Side-chain replacements in a minibinder against a Rothia nuclear transport factor 2 family protein

The starting design is a 66-residue minibinder that sets two strands, two helices and several loops against its target, a nuclear transport factor 2 family protein from Rothia. All structures and changes in binding described here are predicted, not measured.

Target sequence: MTPDQKLATRFEELIGYIGENNQHLIIEFLTGDFQLTLPNGAVKTAQEWIDDLDEDLFDLDEATLEDIATTAAEETGSATAQVQLVGTAYEQDVTGPHRFEATFTWTFSDWFIKSLKIIRV

Starting design: GLGVYNLIFKRKNLDGETYYYPIIYFSKRILRALDEAFDAGDEEMIRDVMKDMFPHAEDFIVIRLN

Predicted starting complex, target first:
């Protein structure tokens, strides 16, 4: 696999786990300084997001990947995806098309996510 | 949770190379499950909790610090 193919594979897996609200599998992707930016601009730390998932405040029924683009450098990567969401986040219906924008770091011979920005389109 | 834990997982990257990954985030659900297993003193229960919650790990080291 090329570095870009590995990055795409990991991002696709993460998007799937997000669509399933699987905080246990999501935890395995996160860096220590991870940040989530929500469509309204609010920023969550990794621990805040994991706690919110555990409390069903971030609660998706489905996340369907429709497009993906990656750029892998030596120690960093970036990715974007078009993702169709079904569900609720923070008591708001987020059903519809979104763009996920993410940055990754290469550590432990694998890709881990540093940031995720979810944008309603 | 009441427990404080160090967790290190043995995993494989996409090239099949083994590495060790420390987990630094714990959901309340994970902490409650670990607290229960460690309070019972049951190593098999601890293993079952870890396999259920971290299915990508080939092996793990979990130490209760308190």
């Amino acid at each position: 696999m090329t570095p870009d193919q590995k990055l795409a594979t990991r991002f696709e897996e993460l998007i799937g786990y997000i669509g399933e609200n699987n905080q246990h599998l999501i935890i395995e992707f996160l860096t220590g300084d991870f940040q989530l930016t929500l469509p309204n601009g609010a920023v969550k730390t990794a621990q805040e997001w994991i706690d919110d998932l555990d409390e069903d405040l971030f609660d998706l029924d489905e996340a369907t990947l429709e497009d993906i683009a990656t750029t892998a450098a030596e120690e960093t990567g970036s990715a974007t995806a078009q993702v169709q969401l079904v569900g609720t986040a923070y008591e708001q219906d987020v059903t519809g098309p979104h763009r996920f924008e993410a940055t990754f770091t290469w550590t432990f011979s694998d890709w881990f996510i540093k940031s995720l920005k979810i944008i309603r389109v | 949770g009441l427990g404080v834990y160090n967790l290190i997982f043995k995993r494989k990257n996409l090239d099949g190379e083994t590495y060790y990954y420390p987990i630094i985030y714990f959901s309340k659900r994970i902490l409650r499950a670990l607290d229960e297993a460690f309070d019972a003193g049951d190593e098999e229960m601890i293993r079952d909790v870890m396999k259920d919650m971290f299915p990508h790990a080939e092996d793990f080291i979990v130490i209760r610090l308190n």

On the binder's first strand, R11 pairs with target E28 and N13 meets target S109 and D110. Binder L14 lies against the target's N-terminal region, while Y19 and Y21 on the second strand rest on target F108 and F112. Further along, binder Y25 sits against the target loop around G32, and binder K28 and R29 pair with target E55 and D54. Each variant is compared with the parent sequence, the best design so far, and a replacement is carried forward only if it ranks higher.

What happens when P55Y puts an aromatic ring into a binder loop? The replacement is predicted to be neutral. Proline only grazes target L25, whereas tyrosine packs against it. Binder I23 meanwhile loses its contact with target I27, so gain and loss may cancel.

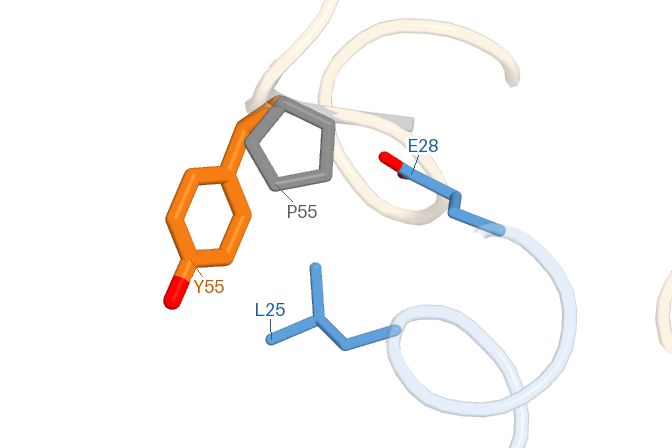
P55Y is shown with the old side chain in gray, the new one in orange, and target L25 and E28 in blue. Here and below, any dashes link polar atoms that lie close in one sampled model; the text goes by what most predictions agree on, which may be fewer bonds.

How does E17H, on the binder's second strand, fare? It ranks lower than the parent sequence. The glutamate hardly reaches target S109, and the histidine cannot be placed reliably, so the contacts leave the decline unexplained.

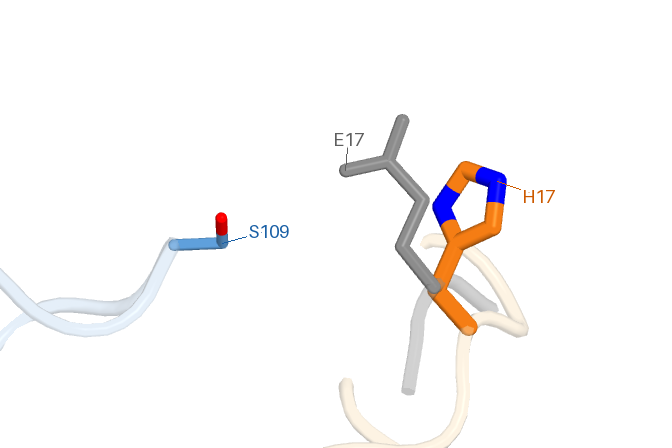
E17H is shown beside target S109.

What does Y21T do on the same strand? The variant is predicted to bind more weakly. Tyrosine hydrogen-bonds to the backbone of target L30 and lies against target F108 and F112. Threonine's position is uncertain, but it probably offers too little nonpolar reach for this aromatic patch.

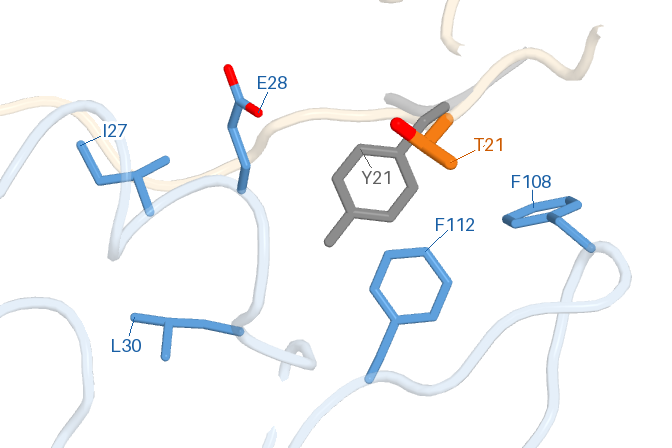
Y21T appears with target L30, F108 and F112.

How does the first strand respond to N13Y? The modelled interface deteriorates sharply. Asparagine fits against target S109 and D110 and hydrogen-bonds to the S109 backbone. No dependable pose emerges for tyrosine, which may be too bulky for such a close polar fit.

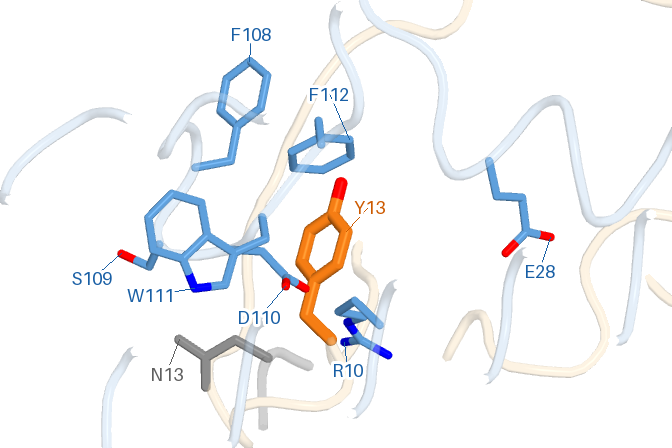
N13Y is laid onto the parent's pose near target F108, S109 and D110.

What follows from R11V, also on the first strand? This variant scores far below the parent sequence. Arginine engages target E28 through a salt bridge, packing and a hydrogen bond to its backbone. Valine has no reliable placement, and being short and uncharged, it presumably gives up both polar links.

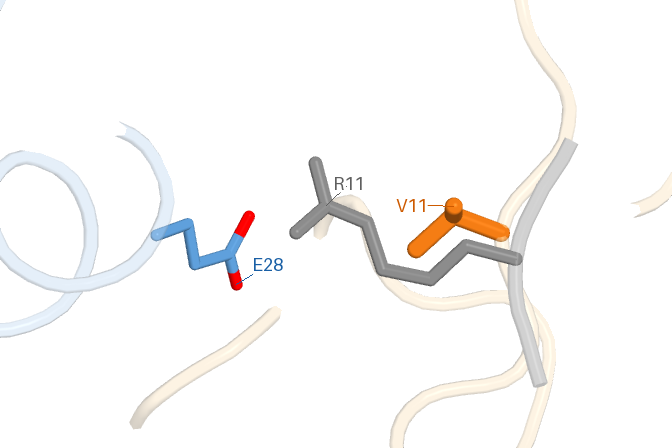
R11V is shown with target E28.

What is the effect of K28E, a charge reversal in the binder's first helix? It is predicted to be deleterious. Lysine forms a salt bridge with target E55. The new side chain's position is unsettled, but a glutamate would probably turn that attraction into repulsion.

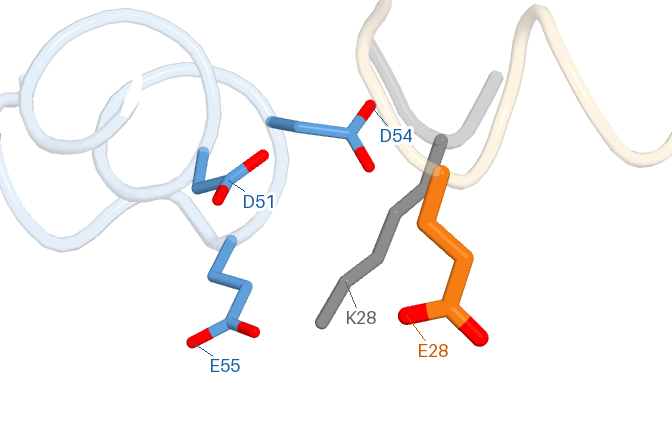
K28E appears alongside target D51, D54 and E55.

Where does R11D rank? It ranks much lower. Although the model cannot place the aspartate with confidence, the likely cause is again the loss of arginine's hold on target E28, this time with a like charge in its place. Neither a nonpolar nor an acidic replacement stands in for the long basic side chain.

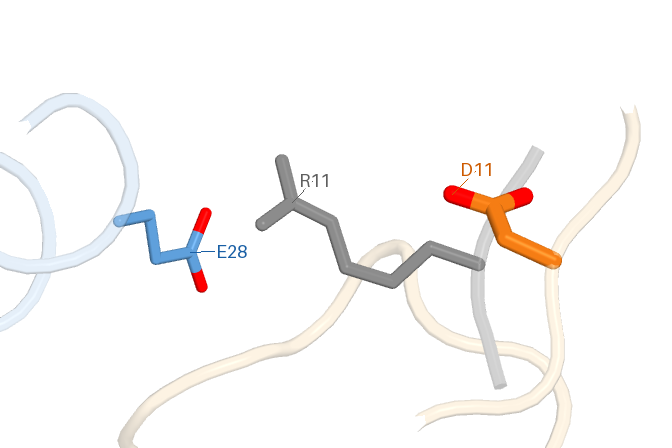
R11D is drawn next to target E28.

Does shortening a side chain with E17D change anything? The variant scores about level with the parent sequence. Glutamate's marginal touch on target S109 gives way to no consistent contact. Binder R11, N13 and Y19 also lose packing against target E28, D110 and F112, respectively, at no evident cost.

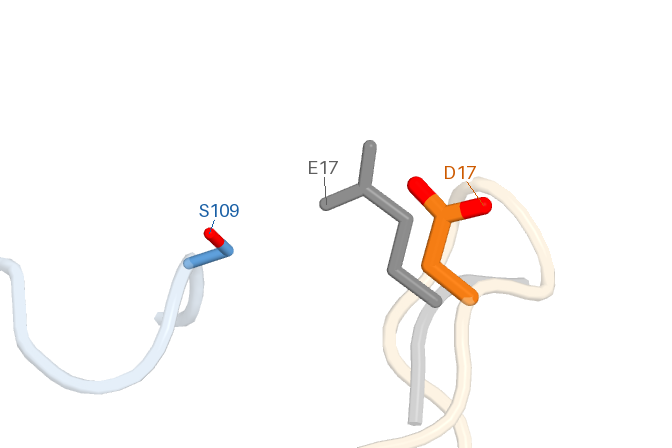
E17D is shown near target S109.

What comes of L14I, which exchanges isomers in the loop between the first two strands? Binding is predicted to be much weaker. Leucine nestles against target M1, K6, T9 and R10. Isoleucine, whose pose is uncertain, is similarly hydrophobic but branches closer to the backbone, which suggests that shape matters here.

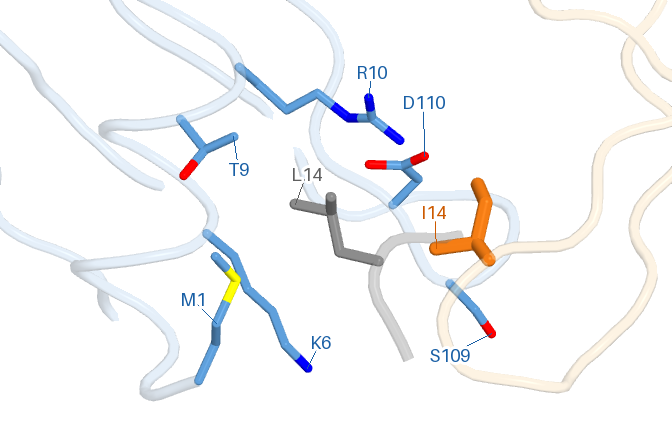
L14I is overlaid on the parent's pose among target M1, K6, T9 and R10.

And L14Y at the same position? It scores below the parent sequence, though less severely than L14I. The tyrosine is not confidently located; its larger, flat ring may be a poor match for the surface that leucine covers on target M1 and the adjoining helix.

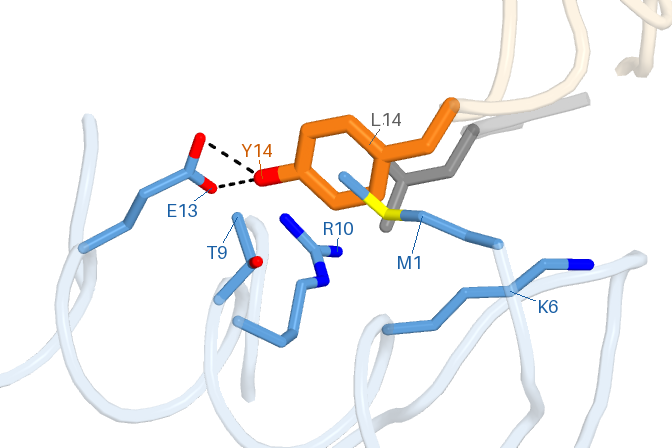
L14Y appears with target M1, K6, T9, R10 and E13.

How does P22V, on the second strand, compare with the parent sequence? It ranks far lower. Proline has no persistent target contact in the parent and valine has no trustworthy pose, so contacts do not account for this. One possibility is that proline's constrained backbone positions the neighbouring binder residues.

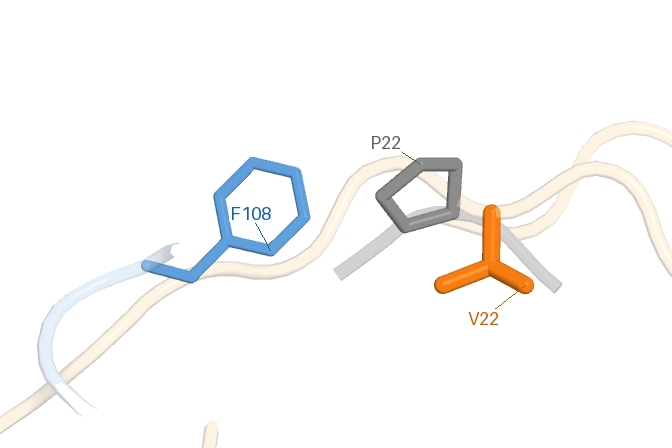
P22V is laid onto the parent's pose beside target F108.

What does I23W do in the loop that follows? The modelled interface deteriorates. Isoleucine makes a nonpolar contact with target I27. Tryptophan's placement is unclear, and its large ring system may need more room than the site offers.

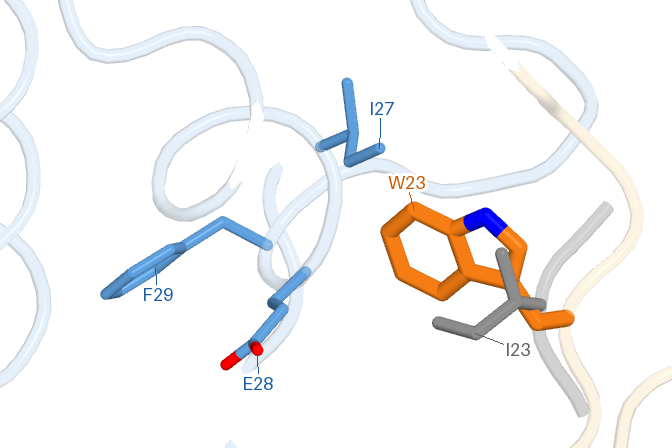
I23W is shown with target I27, E28 and F29.

How does the binder fare with L14R? It is predicted to bind far more weakly. Arginine finds no convincing pose, and it would bring positive charge to where leucine packs against target K6 and R10. Together with L14I and L14Y, this suggests that the site favors leucine's particular nonpolar shape.

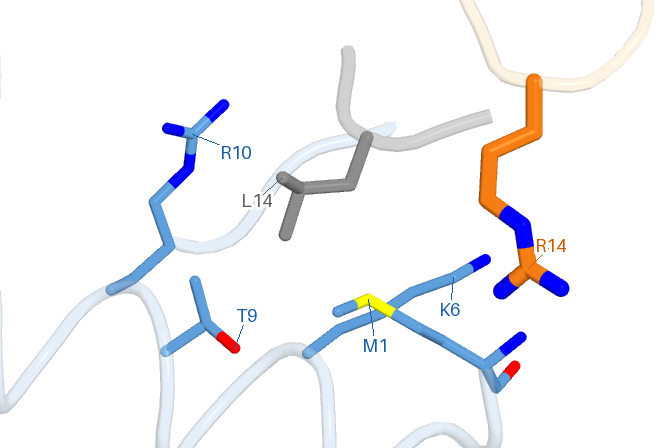
L14R is overlaid on the parent's pose with target M1, K6, T9 and R10.

What happens with Y21L? The variant ranks higher and becomes the parent sequence. Leucine still packs against target F112 but gives up tyrosine's contact with target F108 and its hydrogen bond to target L30. Elsewhere, binder N13 gains a hydrogen bond to the backbone of target F108, and binder I23 loses touch with target I27. Set beside Y21T, this implies that a sizeable hydrophobic side chain matters more here than the tyrosine hydroxyl.

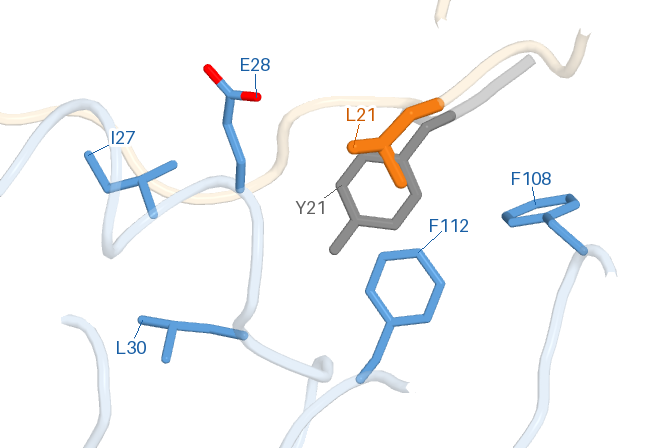
Y21L appears among target E28, L30, F108 and F112.

With Y21L in place, what does R29K do in the first helix? The ranking is essentially unchanged, so arginine stays. Arginine forms a salt bridge with target D54 and a hydrogen bond to its backbone, while lysine simply rests against that residue. Keeping a positive charge near this acidic patch may be enough.

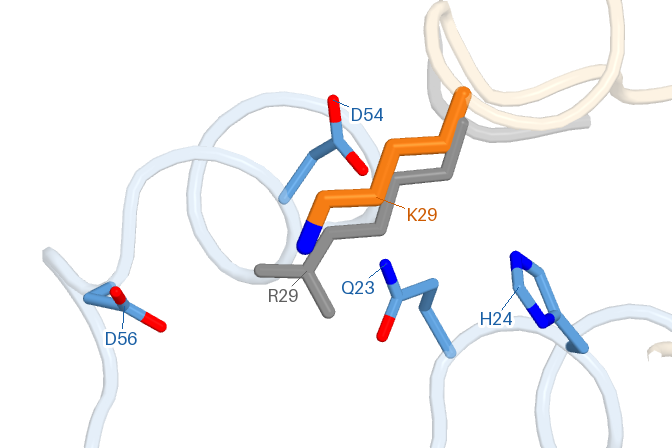
R29K is drawn with target Q23, H24, D54 and D56.

How does the neighbouring replacement I30L turn out? The variant is predicted to bind much more tightly, and I30L joins Y21L in the parent sequence. Isoleucine packs against target H24, whereas leucine only brushes it in this model, so the contacts do not explain the gain. Leucine generally suits a helix better and may steady this part of the binder.

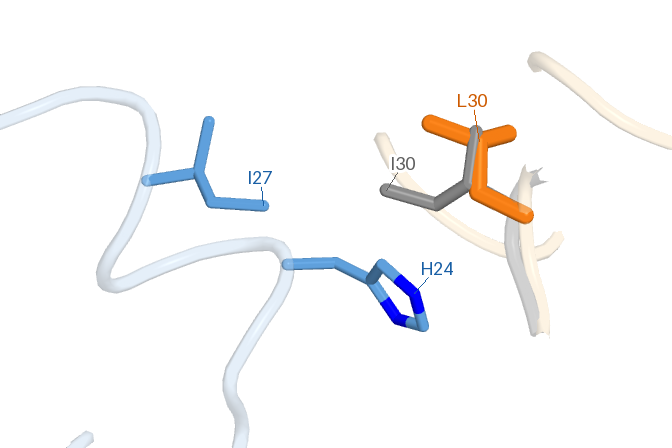
I30L is shown beside target H24 and I27.

What is the effect of F9L on the first strand? It is predicted to be beneficial and is carried forward. Both phenylalanine and leucine lie against target E28, so no new contact accounts for the difference. The smaller side chain may simply fit more comfortably.

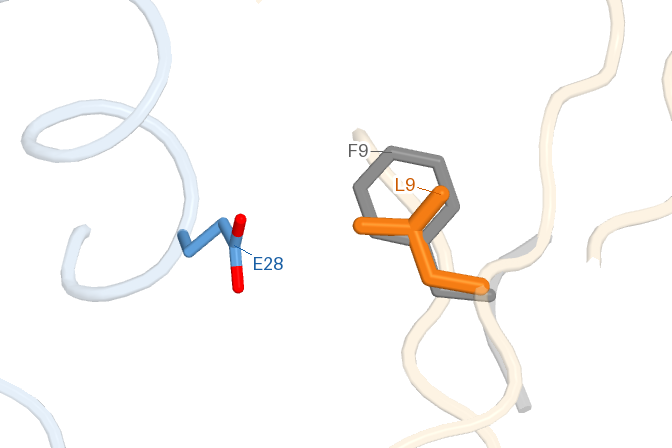
F9L appears next to target E28.

What happens when Y25F removes a hydroxyl from a binder loop? The replacement is predicted to be neutral, and the parent sequence keeps tyrosine. The hydrogen bonds to the backbone of target T31 and G32 disappear, but phenylalanine preserves the packing against target L30, T31, G32, A46 and Q47. The ring therefore seems to matter more than its hydroxyl.

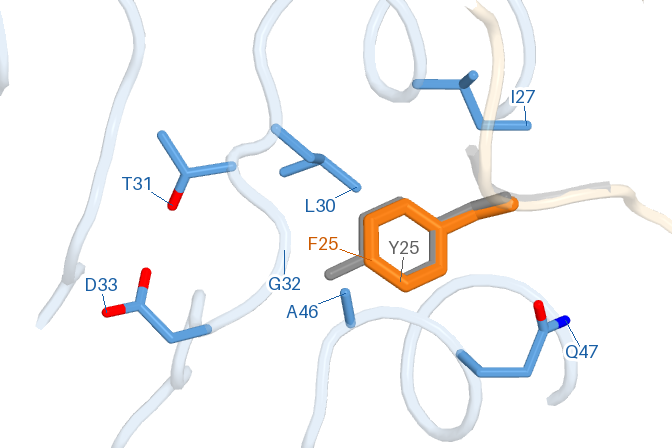
Y25F is shown with target L30, T31, G32, A46 and Q47.

The best design overall combines F9L, Y21L and I30L. It ranks far higher than the starting design, and its interface is predicted with confidence.

Final design: GLGVYNLILKRKNLDGETYYLPIIYFSKRLLRALDEAFDAGDEEMIRDVMKDMFPHAEDFIVIRLN

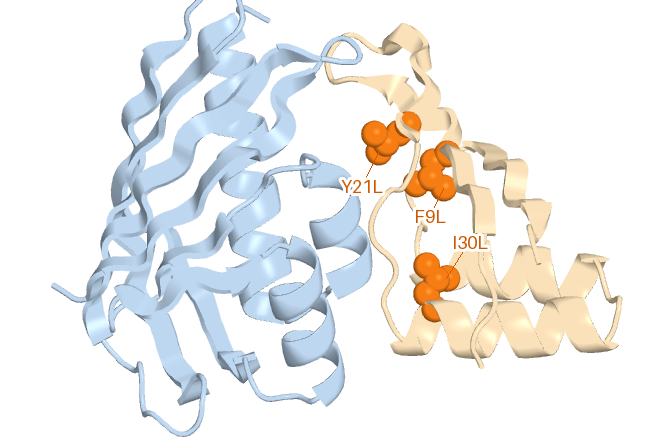
The final complex is shown with the target in pale blue, the binder in pale orange, and the side chains changed by F9L, Y21L and I30L as orange spheres.

Against this target, the predictions favor basic binder residues opposite acidic ones: R11 at target E28, K28 at target E55, and arginine or lysine at position 29 by target D54. They also favor the compact, polar N13 beside target D110 and proline at binder position 22. Leucine is the preferred side chain among those tried at binder position 14 against the target's N-terminal region, 21 against target F112, 9 against target E28 and 30 against target H24. Binder position 23 suits isoleucine, while 25 accepts either tyrosine or phenylalanine.

The largest predicted penalties in the binder come from valine or aspartate at 11, tyrosine at 13, isoleucine or arginine at 14, and valine at 22. The predictions also argue against tyrosine at 14, histidine at 17, a small polar threonine at 21, a bulky tryptophan at 23 and an acidic side chain at 28.